Biochemist: What surface of the target does this nanobody cover?

Structural biologist: A patch of helix and neighbouring strand on a TusA family sulfurtransferase from Chlorobium. All structures and binding outcomes here are computed, with no measurements behind them.

Biochemist: The target sequence is MKTLRRLFLANHDIAYTLDVQGISCPANAVRVKAAVGELKDGELLEVLVDEGEAVLRVARTLKDSGYRIVKVEPREQGLSVIVSKK

The starting nanobody, our first template, is QVQLVESGGGLVQAGGSLRLSCAASGLNFYITTMGWFRQAPGKEREFVAAIDFLGDTKYADSVKGRFTISRDNSKNTQYLQMNSLKPEDTAVYYCAAVNFAEEMTLSTVDYWGQGTQVTVSS

Predicted structure:
């Protein structure tokens, strides 16, 4: 069953992947904030981030800055966080 | 296998309070959006409240100011504090989960609990 989120992802390309695994807070969030600042309407950013405090801090920074977290998926190591401007 | 187990339902007089709990297992709770829907006899199941993995909350207009959703990631459990209950709150309340930070709507819910009855008498 498709959702609006899944249809949204199917219609957008990941423009950039930023890997902040192994980088501690707050440096990981600073890098992520810089990267999302380059997003254009309709573009997606993939952020690779460690589980636990790192993903929570990065996700909070993104939401507080007005970006939408579209998806968070587990990987073999860490998590993939998909971010959109809207 | 995912299990959502509700508790805390029952009979209460109008103006009273109840606290529902939903213990979750078999899912990655800390990145899951949790929430509640309810269904009165003869009506469609409707959204009540949700709480995402960051702790941000959303409520149906009919319950704002009276109901509070919360979560405890250490216990893999979400809670619904229901205050100032009215007869129109009478329904079966369902725990709901959406994997991976998706918005919670009737069409996006991945897992449902079995439901717990809440009855508010006048």

Numbering runs sequentially along each chain, not by an antibody scheme. Do Y30G in CDR1 and L54K in CDR2 make it a better binder?

Structural biologist: No, a far worse one, by prediction. Y30 hydrogen-bonds to target E51, and L54 rests against the helix at target L56, A59, R60 and K63. The variant has no reliable pose; lysine may be repelled there, but either edit could be responsible.

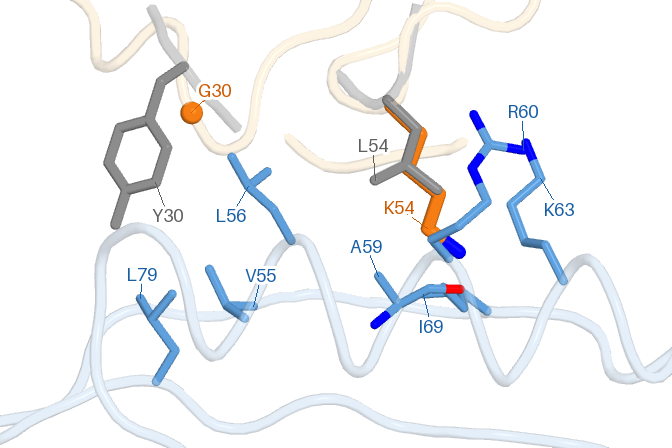
L54K and Y30G laid onto the earlier pose near target L56, R60 and K63, with old side chains gray, new ones orange and target residues blue. Each close-up shows one of several predicted models, with close polar atoms joined by dashes; the description keeps to bonds found in a majority of the models.

Biochemist: Judge S107Y in CDR3: does binding drop?

Structural biologist: No, predicted binding holds steady. Neither serine nor tyrosine keeps hold of the target, and the template stays.

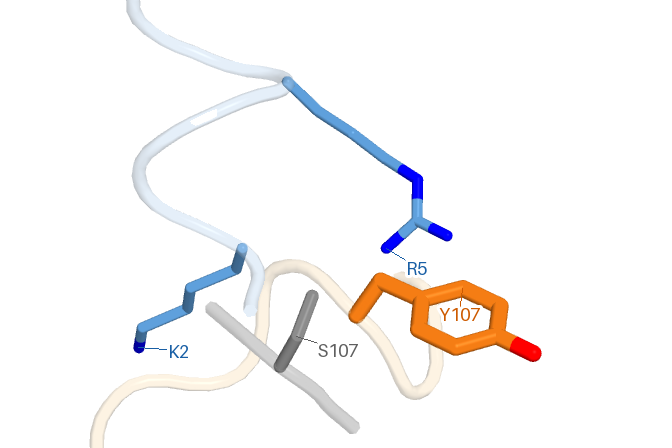
S107Y with target K2 and R5.

Biochemist: Would you expect Y30I and I31R in CDR1, with D56G in CDR2, to help engagement?

Structural biologist: No, they should hinder it severely. They remove Y30's hydrogen bond, I31's fit against target V72, P74 and L79, and D56's salt bridges to target R60 and K63. No convincing pose remains.

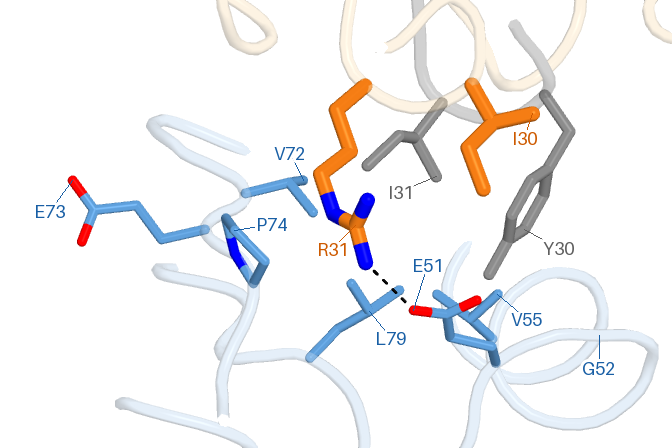
I31R and Y30I with target E51, V72, P74 and L79.

Biochemist: Do F53M in CDR2 and F100S in CDR3 improve the binder?

Structural biologist: Yes, the prediction improves, and this becomes the template. Flexible M53 meets target V55 and A59, where phenylalanine met L56, A59 and V72. S100 lies against target K71, which F100 only grazed. Binder Y30 gains contact with target G52 and L56, while binder E102 leaves target R5.

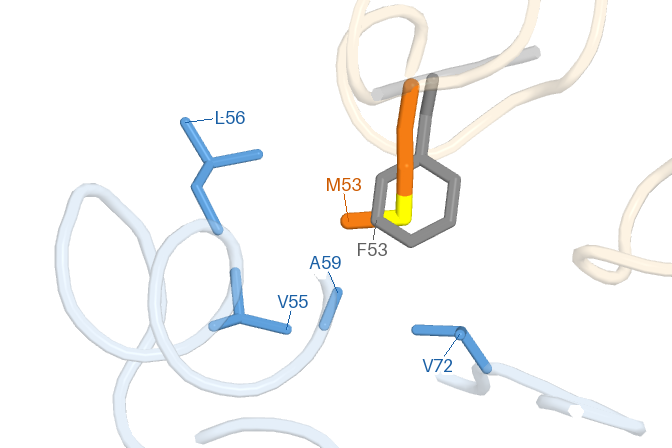
F53M with target V55, L56, A59 and V72.

Biochemist: With M53L, plus E102R and E103R in CDR3, does binding drop?

Structural biologist: Yes, predicted binding plummets, with no dependable pose. M53 touched the helix, E102 skimmed target R68 to V70, and E103 had no stable partner. Arginines may suit this basic surface poorly, though leucine could contribute.

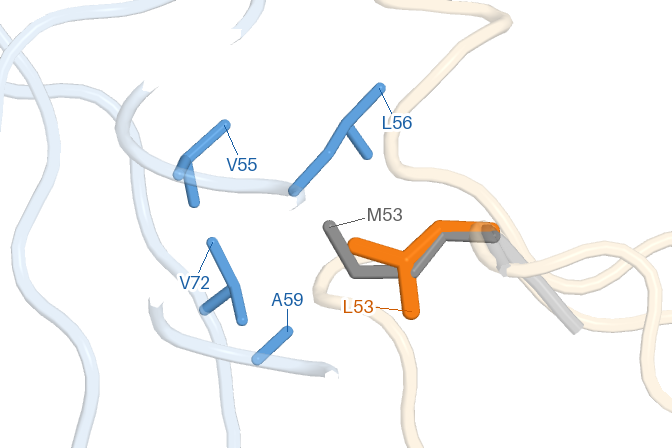
M53L with target V55, L56, A59 and V72.

Biochemist: Should A101L, T108D and D110N, all in CDR3, help engagement?

Structural biologist: Yes, they should, and all carry forward. L101 keeps alanine's contact with target I69 and adds a backbone hydrogen bond there, while binder N99 forms one with target V72. This suggests the loop pairs with the strand. Positions 108 and 110 let go of target K2, and binder Y30 and M53 lose some helix contact.

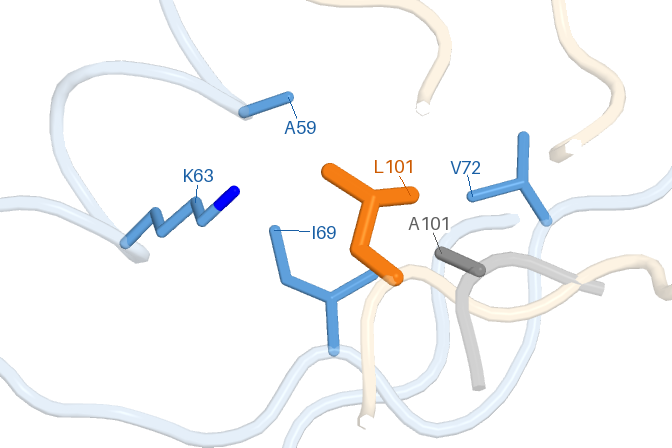
A101L with target A59, K63, I69 and V72.

Biochemist: Do N99R, S100Y and E103R in CDR3 make a better binder?

Structural biologist: No, a much worse one in the model. R99 loses the backbone bond to target V72, position 100 moves from target V70 to K71, and 103 still has no partner. Disturbed strand pairing is a plausible cause.

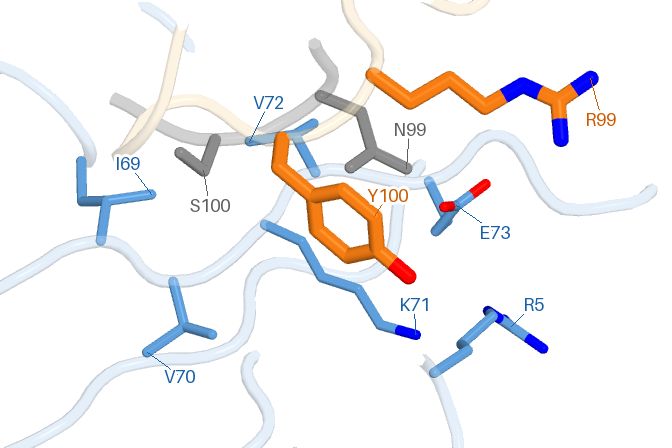
S100Y and N99R with target V70, K71 and V72.

Biochemist: Judge S100W alone: does binding drop?

Structural biologist: Yes, computed binding drops sharply. Serine sat against target V70, whereas tryptophan only brushes the strand. The pose shifts, breaking binder N99's backbone bond and the contacts of Y30 with target G52 and M53 with target V55. The ring seems too bulky.

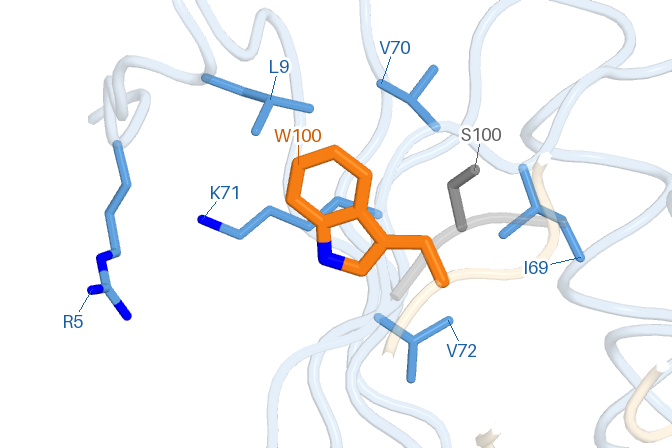
S100W with target V70, K71 and V72.

Biochemist: Would you expect S107G to help?

Structural biologist: Yes, it should, and the template takes it. Serine had no lasting contact, and glycine merely grazes target T3 and L4. However, binder S100 gains a hydrogen bond to target I69's backbone, and binder I31 reaches target E73. Perhaps glycine's flexibility lets CDR3 settle.

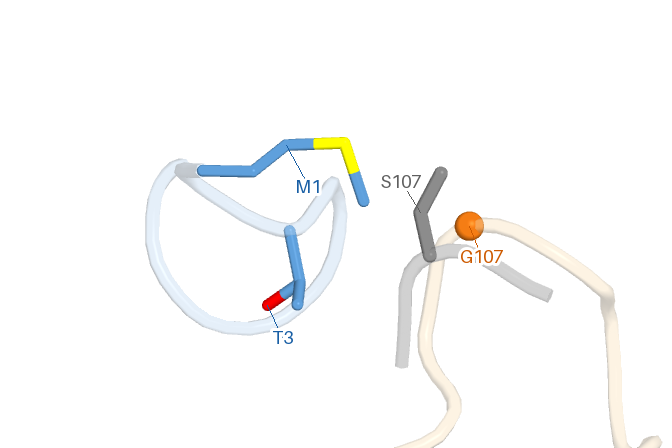
S107G with target M1 and T3.

Biochemist: Does D52T in CDR2 improve the binder?

Structural biologist: No, it is predicted to be far worse, without a credible pose. Neutral threonine cannot replace D52's salt bridge to target K63, which suggests that pairing anchors the loop.

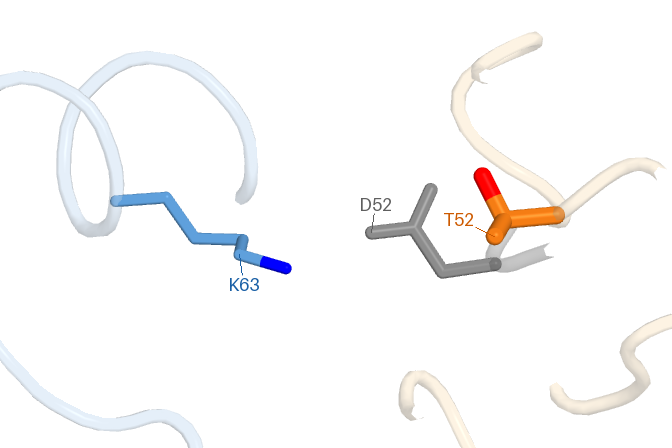
D52T with target K63.

Biochemist: With T32Y in CDR1 and N99D in CDR3, does binding drop?

Structural biologist: No, predicted binding climbs, giving a new template. D99 keeps the backbone bond to target V72, touches K71 and forms a salt bridge with R5, as binder D108 loses its own. Binder N28 gains a hydrogen bond to target E51, and M53 meets target L56. Neither T32 nor Y32 holds the target, but an indirect effect remains possible.

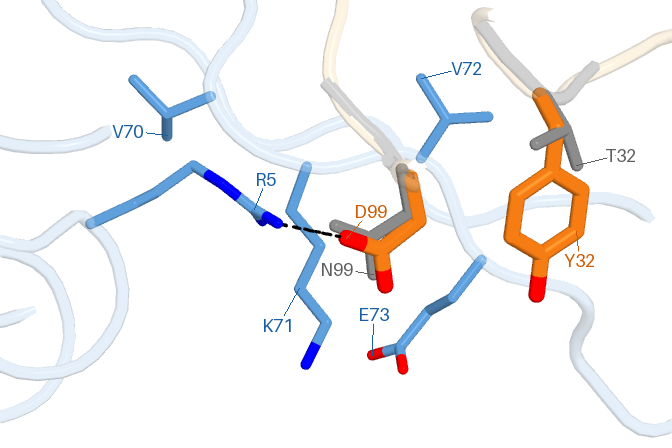
N99D and T32Y with target R5, K71 and V72.

Biochemist: Should D56Y with S100W help engagement?

Structural biologist: No, they should hinder it badly, and the pose becomes uncertain. D56's bridges to target R60 and K63 go, as does S100's fit against target R5, I69 and V70. Tryptophan already hurt alone, so tyrosine's share is unclear.

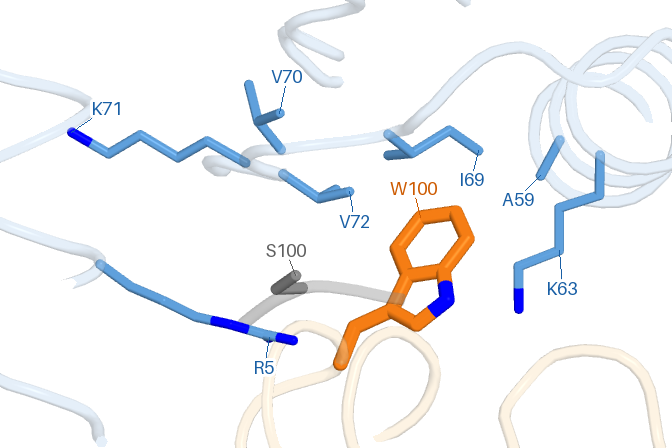
S100W with target R5, I69, V70 and K71.

Biochemist: Does I31G in CDR1 make a better binder?

Structural biologist: No, a far worse one, as modelled. Isoleucine covers target V72, E73, P74 and L79, while glycine scarcely reaches V72. Binder Y30 leaves target E51 for L56 and L79, apparently a poor substitute on this largely hydrophobic patch.

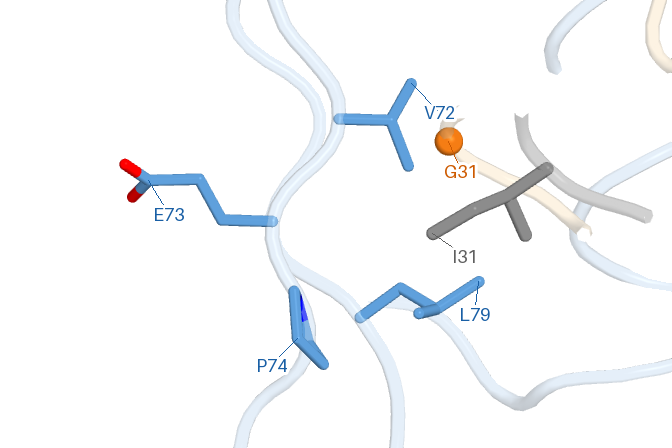
I31G with target V72, E73, P74 and L79.

Biochemist: Judge N28R in CDR1 with N110D in CDR3: does binding drop?

Structural biologist: No, the prediction holds steady, so the template stands. Hydrogen bonds give way to salt bridges: R28 with target E51, and D110 with target R5 and R6. Binder D99 also nears the like-charged target E73, possibly offsetting any gain.

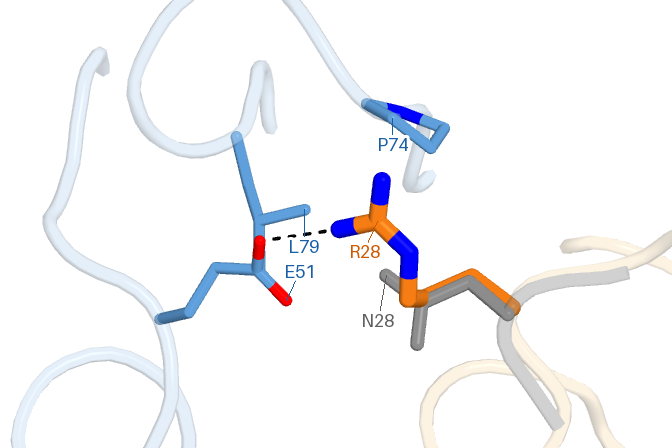
N28R with target E51, P74 and L79.

Biochemist: Would you expect L54F with D99I to help?

Structural biologist: No, they should hinder engagement greatly, and no pose is trustworthy. Phenylalanine may crowd the helix where L54 fitted, and isoleucine cannot make D99's bridge to target R5. Their effects cannot be separated.

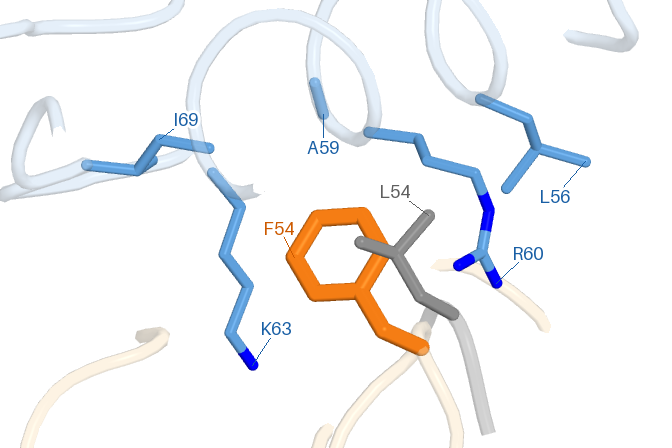
L54F with target L56, A59, R60 and K63.

Biochemist: Does N28W improve the binder?

Structural biologist: No, predicted binding is about the same. Tryptophan swaps the hydrogen bond to target E51 for contact with E51, P74 and L79, while binder Y30 loses its own bond to E51. It looks like an even trade, and the template is unchanged.

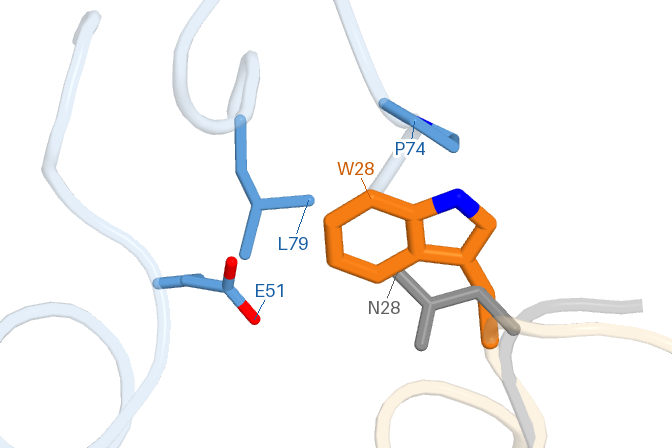
N28W with target E51, P74 and L79.

Biochemist: With D52Y, plus V98L and E102L in CDR3, does binding drop?

Structural biologist: Yes, steeply, according to the model. Y52 loses the bridge to target K63, and L102 still touches target R68 but without glutamate's bridge. Position 98 loses a faint contact with target R5, and binder D56 releases target R60. Lost charge pairing probably matters.

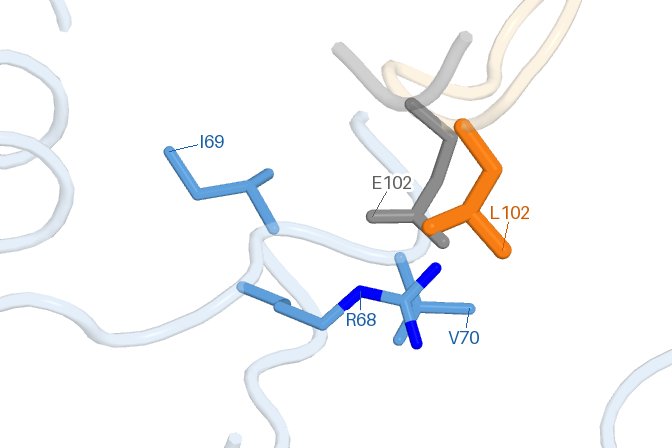
E102L with target R68, I69 and V70.

Biochemist: Should I31L, V98A and S100A help engagement?

Structural biologist: No, they should hinder it greatly. L31 keeps target V72 and L79 but misses E73 and P74, and A98 no longer grazes target R5. A100 lacks the hydroxyl that bonded to target I69. Even conservative edits may loosen the fit.

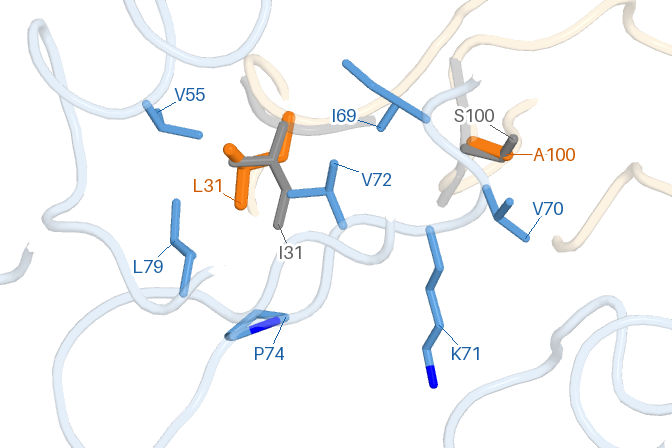
I31L and S100A with target I69, V72, P74 and L79.

Biochemist: Do D99R and S100G make a better binder?

Structural biologist: No, a much worse one, by prediction. R99 bridges to target E73 but gives up R5 and the backbone bond to V72. G100 loses serine's bond to target I69. The new charge pair apparently cannot compensate.

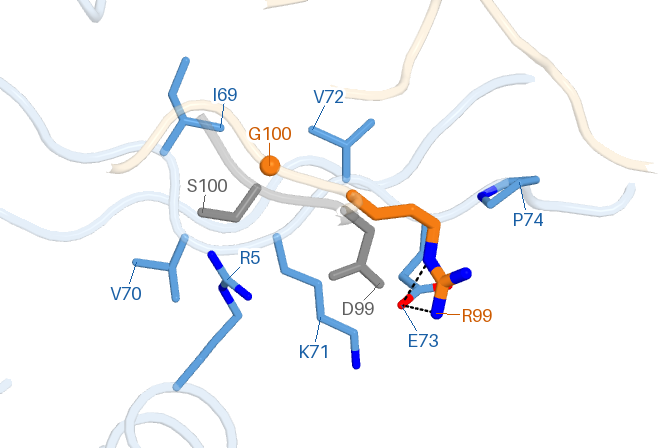
D99R and S100G with target R5, I69, V72 and E73.

Biochemist: Which design is best overall?

Structural biologist: The template carrying T32Y, F53M, N99D, F100S, A101L, S107G, T108D and D110N. It is predicted to bind far better than the start, with a confidently modelled interface. Its sequence is QVQLVESGGGLVQAGGSLRLSCAASGLNFYIYTMGWFRQAPGKEREFVAAIDMLGDTKYADSVKGRFTISRDNSKNTQYLQMNSLKPEDTAVYYCAAVDSLEEMTLGDVNYWGQGTQVTVSS

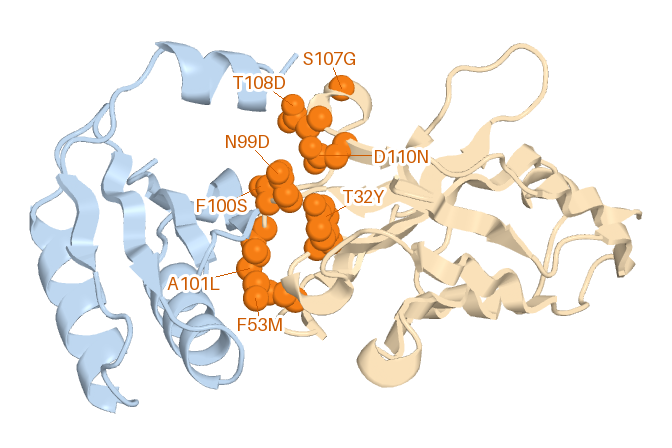
The final complex, with the target pale blue, the binder pale orange and side chains that differ from the start as orange spheres.

Biochemist: So what does this target want from a binder?

Structural biologist: The predictions favor acidic side chains facing its basic ones: binder D52 and D56 at target K63 and R60, D99 at R5, and E102 at R68. They favor moderately sized hydrophobic residues, with binder I31 on the patch around target P74, and M53 and L54 on the helix. CDR3 does best running along the target strand, with backbone bonds from D99 and L101, a small hydroxyl at 100 and glycine at 107. Binder position 28 is tolerant.

They disfavor removing the acid at binder 52, trimming 31 to glycine, or putting tryptophan at 100. Arginine at 99, 102 or 103 also looks unwise, though that evidence comes only from combined edits.